The target was a bacterial Roadblock/LAMTOR2 domain-containing protein.

Target sequence: MGGRDPVHLFDKLTANSPFLGAVVLDAQGLVLAGSLDLGEARAELLGAILNTAVAEARRTTELLGLGAWDGLLMDCADATLHVSALDDETVVLLAAGTDAPAGWIVRTAERARELARSFMEVTT

Starting nanobody (VHH) sequence: QVQLQESGGGLVQAGGSLRLSCAASGRGFKVLIMGWYRQAPGKERELVATIDLLLFPEYADSVRGRFTIARDNAKNTVYLQMNSLNPEDTAVYYCNAHVLLVATRSVDDYWGQGTQVTVSS

Computed backbone of the complex, before any changes:
């Protein structure tokens, strides 16, 4: 089962509680790397996160003149999600259990973004 | 191909120190996370310490405060400084690298051959 699978990109970073995984997503919600253990993770949910939350965050920060958006933390019933800007069309989604301190999630998201940046910068 | 070359193991008396080194060599890869695992006889391999590209370390509770992991990104080399060693630290220590392969954009783990650390009382 060795091989050419970017699904393992975040395995070391998110190996332990409270983290449930991380993924790199494109603008259509396609998973480019990583994996999430959110029970029933679906393309529709991932796409909605990108199309709805990120678009509104970009609009809001532009209107306020606070610079480009950098990240978004969302508390959900069963998880906390962090979405980090990676480039114009891609983001990194990090998921954690609801008991995770927000500062820890944000620091882990910074580490995830660096792994994702390394992944995206590789050329064939 | 990625090859890991370990050094620094050996025999030491309790209370002593050792420094392990592991260098990743080859072409067409980027090392994302490096670390050390250990396996004592009759036990499963366990995490000792890891360090990522941003130089954030993680440690097993059993070694925290006694061991220090460091990484030289320019040399693709990880070091483990082990202080205040006790007999319970006796194990084979394995270098691990979590690696992004450039040609395929796949992520795989590579392991060293292991180096014996023996702490005598």
């Amino acid at each position: 089962m060795g091989g050419r699978d970017p699904v393992h990109l975040f395995d070391k970073l998110t190996a332990n509680s409270p983290f449930l995984g991380a993924v790199v997503l494109d603008a259509q919600g396609l998973v480019l790397a990583g994996s999430l253990d959110l029970g029933e993770a679906r393309a529709e949910l991932l796409g909605a996160i990108l199309n709805t939350a990120v678009a509104e965050a970009r609009r809001t920060t532009e209107l306020l003149g606070l610079g480009a958006w950098d990240g978004l933390l969302m508390d959900c019933a069963d998880a906390t999600l962090h979405v980090s800007a990676l480039d114009d069309e891609t983001v990194v989604l990090l998921a954690a259990g609801t008991d995770a301190p927000a500062g820890w999630i944000v620091r882990t998201a910074e580490r995830a973004r660096e792994l994702a940046r390394s992944f995206m910068e590789v050329t064939t | 191909q990625v090859q890991l070359q370990e050094s620094g193991g050996g025999l030491v008396q309790a209370g002593g120190s050792l420094r392990l080194s592991c260098a990743a060599s080859g072409r067409g890869f980027k090392v994302l996370i490096m670390g050390w695992y250990r396996q004592a006889p009759g036990k499963e391999r366990e995490l000792v310490a890891t360090i990522d590209l941003l130089l954030f370390p993680e440690y097993a509770d059993s070694v925290r405060g006694r061991f220090t992991i460091a990484r030289d990104n320019a040399k693709n080399t990880v070091y483990l400084q082990m202080n205040s060693l006790n007999p319970e630290d006796t194990a084979v220590y394995y270098c691990n690298a979590h690696v992004l392969l450039v040609a395929t954009r796949s992520v795989d783990d590579y392991w060293g051959q292991g180096t014996q650390v023996t702490v005598s009382s």

All structures and effects below were computed, and none was confirmed by experiment.

## Candidate 1

With S to E at position 106 of the binder (numbered sequentially), the target was predicted to be engaged about as well as by the starting design. In CDR3, the serine had rested against target R4. The glutamate lay against target D5 instead, bringing like charges close, while binder L54 gained contact with target E110. These changes may have offset each other, and the starting design remained the current lead.

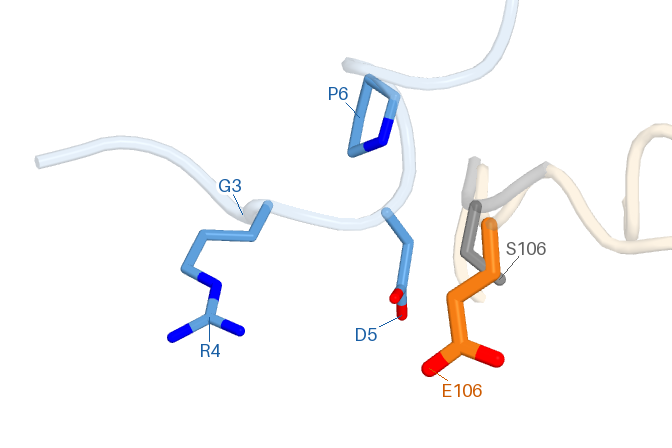
S to E at position 106 near target G3, R4, D5 and P6, with the old side chain gray, the new one orange and target residues blue. Dashes in these pictures mark polar contacts in a single prediction; a bond that most other predictions lack is treated as absent in the text.

## Candidate 2

I to L at position 33, together with S to E at position 106, had a strongly unfavorable predicted effect on binding. Binder I33 in CDR1 had touched target K12 and L115, but the variant could not be placed reliably. Since the glutamate alone had been neutral, the leucine was the likelier cause, perhaps because it branches farther from the backbone.

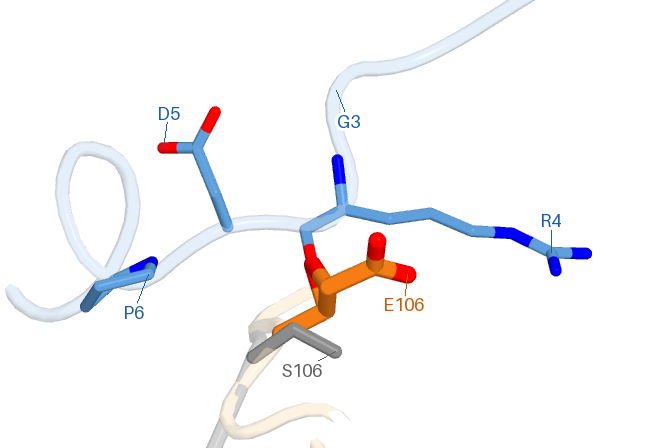
S to E at position 106, shown with target G3, R4, D5 and P6.

## Candidate 3

Built into the current lead, K to L at position 30 and V to K at position 107 greatly loosened predicted binding. Binder K30 in CDR1 had hydrogen-bonded to target S118, and V107 in CDR3 had sat against target H8 and L9. No dependable binding arrangement emerged. Either losing the hydrogen bond or putting a charge beside a leucine could have been responsible.

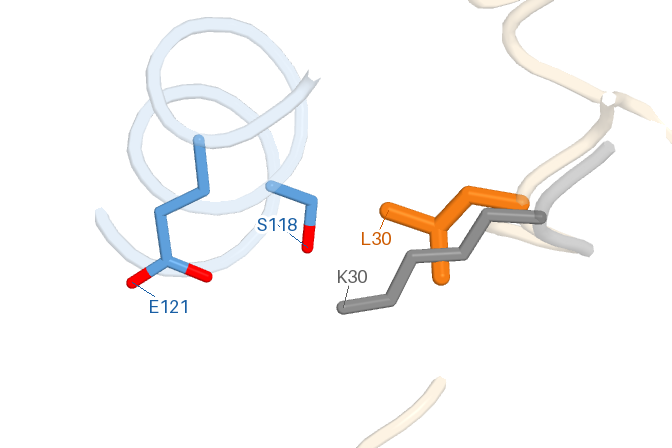
K to L at position 30, overlaid on the earlier design's pose, with target S118 and E121.

## Candidate 4

The replacement of H to F at position 98 seemed to help predicted binding greatly. The CDR3 histidine had hydrogen-bonded to the backbone of target H8 and L9 and leaned on H8 and K12. Phenylalanine gave up those bonds and settled against target L9 and K12, suggesting that a nonpolar ring suited the leucine and the lysine's hydrocarbon stem.

Binder V107 also gained a backbone-to-backbone hydrogen bond with target R4, and binder R105 and S106 reached target V122 and G3, respectively. Binder I33 lost contact with target L115. This candidate became the current lead.

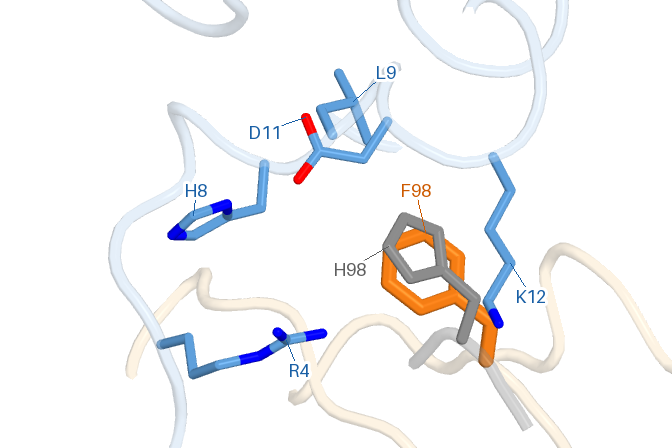
H to F at position 98 among target R4, H8, L9, D11 and K12.

## Candidate 5

Modeling suggested that L to F at position 32 made binding much looser than in the current lead. The CDR1 leucine had met target L115 in a hydrophobic contact. With phenylalanine, the binder's placement became uncertain, possibly because the site could not accommodate a larger, rigid ring.

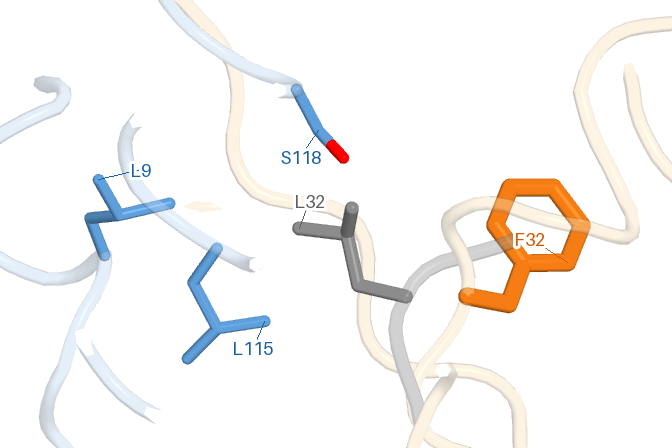
L to F at position 32, overlaid on the earlier design's pose, with target L9, L115 and S118.

## Candidate 6

With F to E at position 56 and F to Q at position 98, the target was predicted to be engaged far worse than by the current lead. Binder F56 in CDR2 had lain against target R107 and R111, and binder F98 against target L9 and K12. Exchanging both rings for polar side chains left no trustworthy complex. Lost packing was a plausible cause, though the two effects could not be separated.

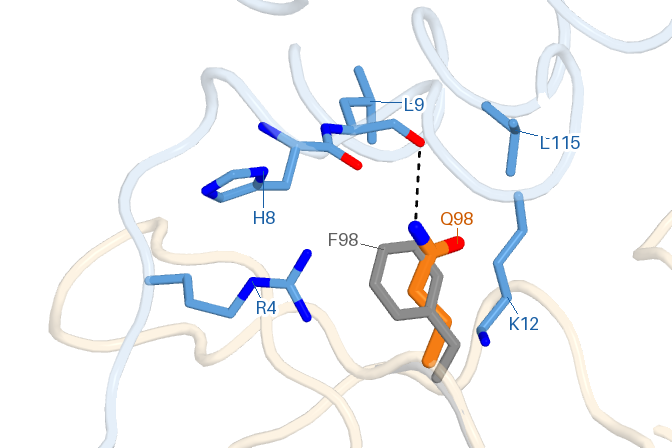
F to Q at position 98 beside target R4, H8, L9, K12 and L115.

## Candidate 7

The computed effect of F to D at position 56 was unfavorable for binding. Where the ring had contacted target R107 and R111, aspartate only grazed R111. An acid might seem a natural partner for arginines, but this one was probably too short to replace the ring's broad surface.

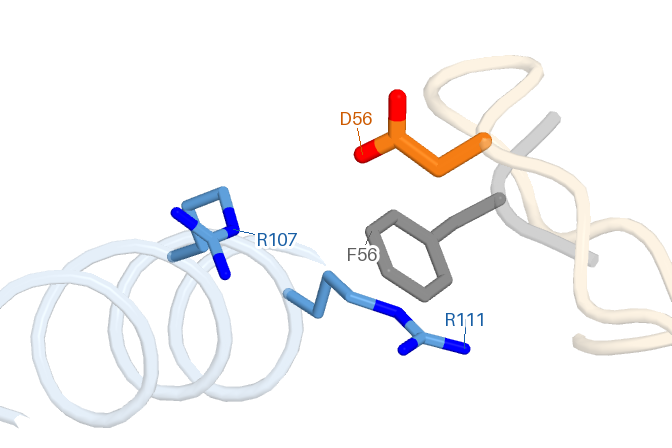
F to D at position 56 with target R107 and R111.

## Candidate 8

Introduced into the current lead, F to L at position 98 and D to S at position 108 sharply weakened modeled binding. In CDR3, F98 had contacted target L9 and K12, and D108 had touched target G3. The variant had no reliable placement. Leucine may have filled the ring's space poorly, but losing the aspartate could also have mattered.

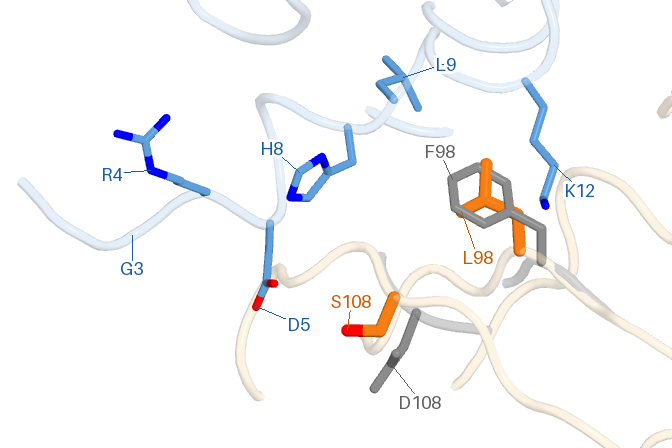
F to L at position 98 and D to S at position 108, with target G3, R4, D5, H8, L9 and K12.

## Candidate 9

The pairing of L to S at position 100 and A to G at position 103 seemed to hurt predicted binding. Binder L100 in CDR3 had spanned target F119 and V122, whereas serine kept only F119. Position 103 made no lasting contact in either form.

Binder K30 lost its hydrogen bond to target S118, and binder R105 lost its bond to the target F119 backbone and its contact with V122. New contacts from binder I33 to target L115 and binder V107 to target F119 apparently did not compensate. Less hydrophobic surface or a more flexible loop could explain the result.

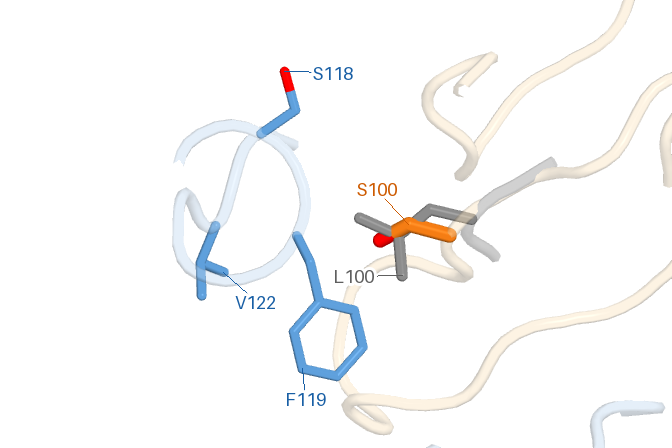
L to S at position 100 near target S118, F119 and V122.

## Candidate 10

Modeling indicated that L to K at position 32 greatly loosened binding relative to the current lead. The replacement put a charge where leucine had met target L115, and no convincing complex resulted. Taken with candidate 5, this suggested a need for a nonpolar side chain of moderate size.

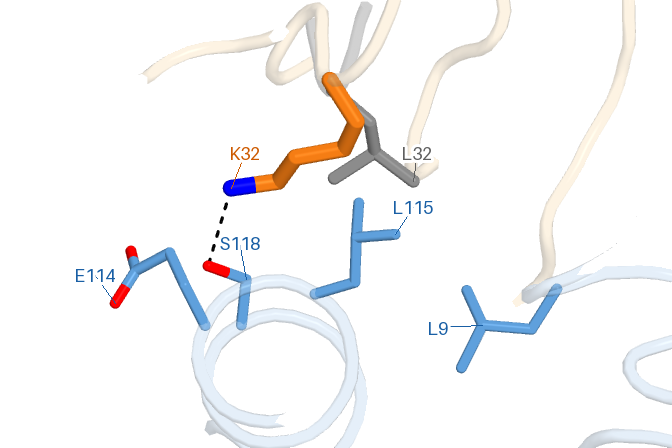
L to K at position 32 with target L9, E114, L115 and S118.

## Candidate 11

With V to I at position 31 and I to V at position 33, the target was expected to be engaged less well than by the current lead. In CDR1, position 31 had no persistent target contact before or after. Binder I33 had rested on target K12, which the shorter valine scarcely reached. That loss was the more visible explanation, although neither replacement was tried alone.

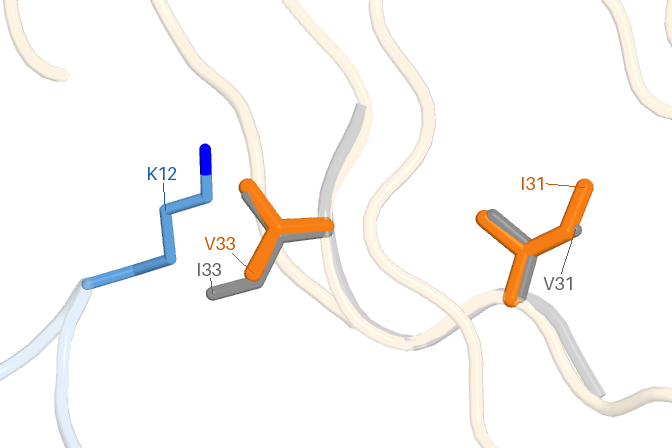
I to V at position 33 and V to I at position 31, with target K12.

## Candidate 12

F to L at position 56 was computed to be unfavorable for binding. Leucine kept the contact with target R111 but lost R107. As both leucine and aspartate fell short here, the arginines seemed to prefer a flat aromatic face, which can stack against their charged groups.

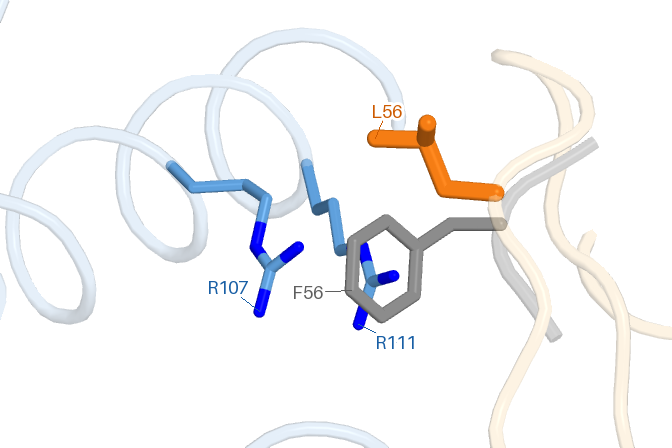
F to L at position 56 beside target R107 and R111.

## Candidate 13

Engineered into the current lead, E to R at position 58 and R to L at position 105 severely weakened predicted binding. Binder E58 in CDR2 had formed a salt bridge with target R111. Binder R105 in CDR3 had hydrogen-bonded to the target F119 backbone and lain along F119, V122 and T124. The variant's position on the target was unresolved. Repulsion from target R111, leucine's inability to donate that hydrogen bond, or both may have contributed.

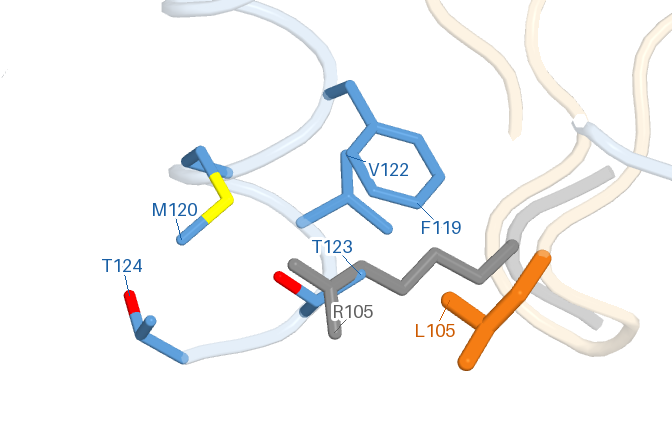
R to L at position 105 with target F119, M120, V122, T123 and T124.

## Candidate 14

The change of T to F at position 104 appeared to hurt modeled binding. The CDR3 threonine had touched target M1, and phenylalanine reached both M1 and G2. However, neighboring binder R105 lost its packing against target F119 and V122, so the added bulk may have disturbed more valuable contacts than it made.

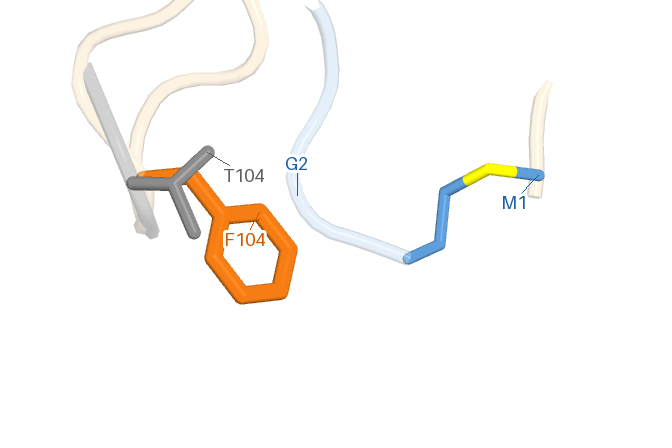
T to F at position 104 next to target M1 and G2.

## Candidate 15

The modeled complex suggested that V to T at position 102 and S to L at position 106 tightened binding over the current lead. In CDR3, threonine kept the contact that the similarly shaped valine had made with target V122. Serine had touched only target G3, whereas leucine covered G3 and R4, and binder V107 also came to rest on target R4.

The new contacts pointed toward the leucine, but no variant isolated it. Both replacements joined F98 in the new current lead.

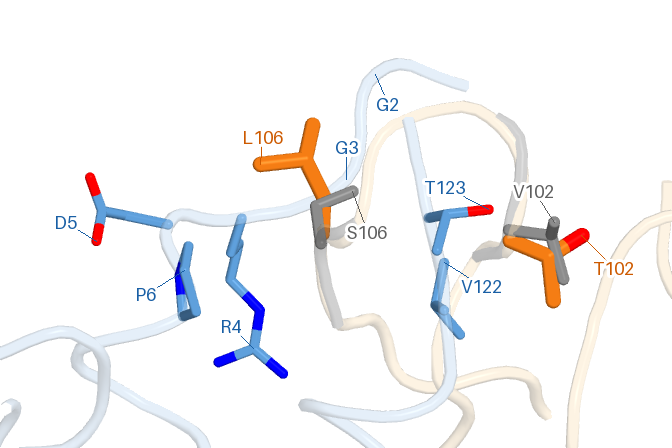
S to L at position 106 and V to T at position 102, with target G2 through P6, V122 and T123.

## Candidate 16

With D to S at position 52, predicted engagement of the target was far poorer than with the current lead. The CDR2 aspartate had sat against target R111 in a salt bridge. Neutral serine could not supply that pairing, which may be why the binder found no well-defined placement.

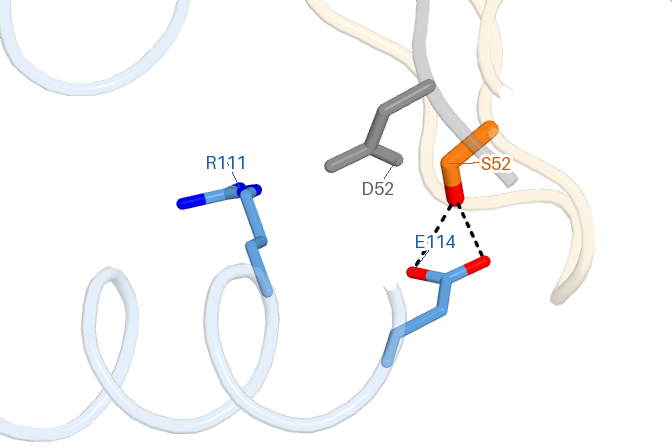
D to S at position 52 near target R111 and E114.

## Candidate 17

L to I at position 106, combined with V to I at position 107, had a strongly unfavorable computed effect on binding. Position 106 kept target G3 but lost R4. Position 107 retained its backbone hydrogen bond to target R4, while its packing shifted from target R4, H8 and L9 to L9 and F119.

Binder R105 exchanged target T124 for T123 and lost its hydrogen bond to the V122 backbone, while binder N96 gained one to target K12. Even these conservative replacements seemed, together, to upset the fit of CDR3.

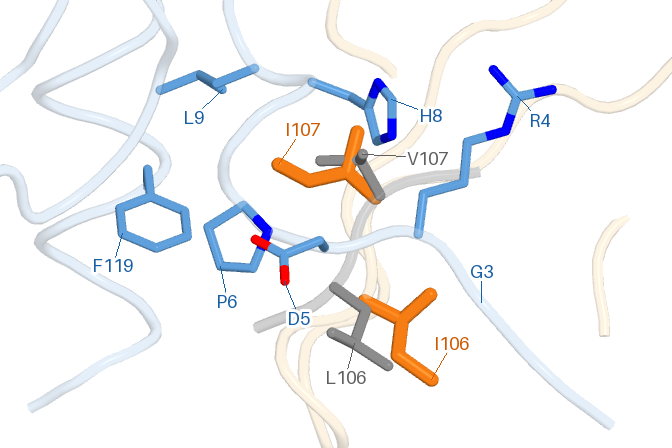
V to I at position 107 and L to I at position 106, with target G3 through P6, H8, L9 and F119.

## Candidate 18

Placed in the current lead, D to W at position 52 greatly loosened predicted binding. Tryptophan touched target L13, R111 and L115 but forfeited the salt bridge to R111. Binder L53 and L54 lost contact with target E114 and R111, respectively, although binder N96 gained a hydrogen bond to target K12. Alongside candidate 16, this implied that the negative charge mattered more than added surface.

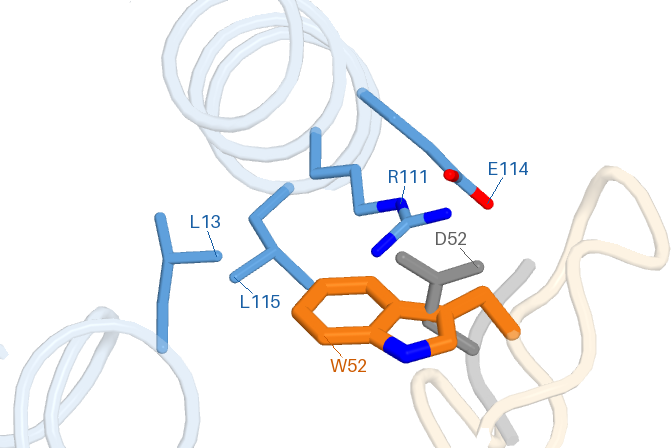
D to W at position 52 among target L13, R111, E114 and L115.

## Final design

Candidate 15 was the best overall, carrying H to F at position 98, V to T at position 102 and S to L at position 106. Its predicted binding was far better than that of the starting design, with moderate confidence in the modeled interface.

Final sequence: QVQLQESGGGLVQAGGSLRLSCAASGRGFKVLIMGWYRQAPGKERELVATIDLLLFPEYADSVRGRFTIARDNAKNTVYLQMNSLNPEDTAVYYCNAFVLLTATRLVDDYWGQGTQVTVSS

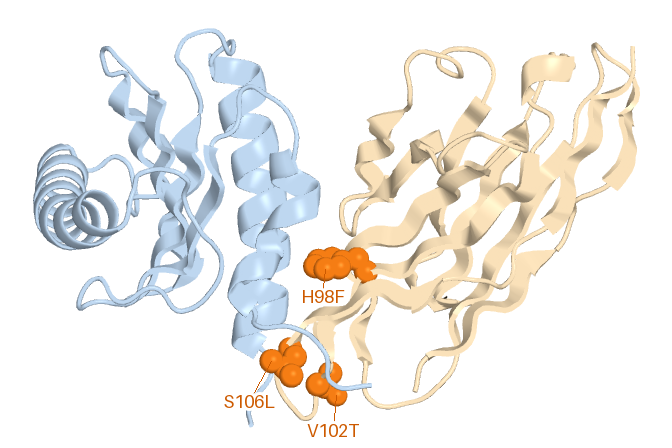
The whole final complex, with the target pale blue, the binder pale orange and side chains that differ from the start as orange spheres.

## What the predictions favored

Around target R111, the predictions favored acids and an aromatic ring in CDR2: binder D52 and E58 formed salt bridges, and F56 supplied packing. In CDR1, they favored aliphatic L32 and I33 against target L115 and K12, respectively, with binder K30 bonding to target S118 and E121.

In CDR3, the clearest preference was for aromatic F98 against target L9 and K12. Nonpolar binder L106 and V107 covered the target's N-terminal stretch, and acidic binder D109 paired with target R4 and K12. Binder L100, T102 and R105 held the region around target F119 and V122, with the arginine hydrogen-bonding to the backbone.

The predictions argued against removing the acid at binder position 52 or the ring at 56, placing phenylalanine or lysine at 32, and adding a ring at 104. Paired replacements also suggested caution with small changes of shape at 33, 106 and 107.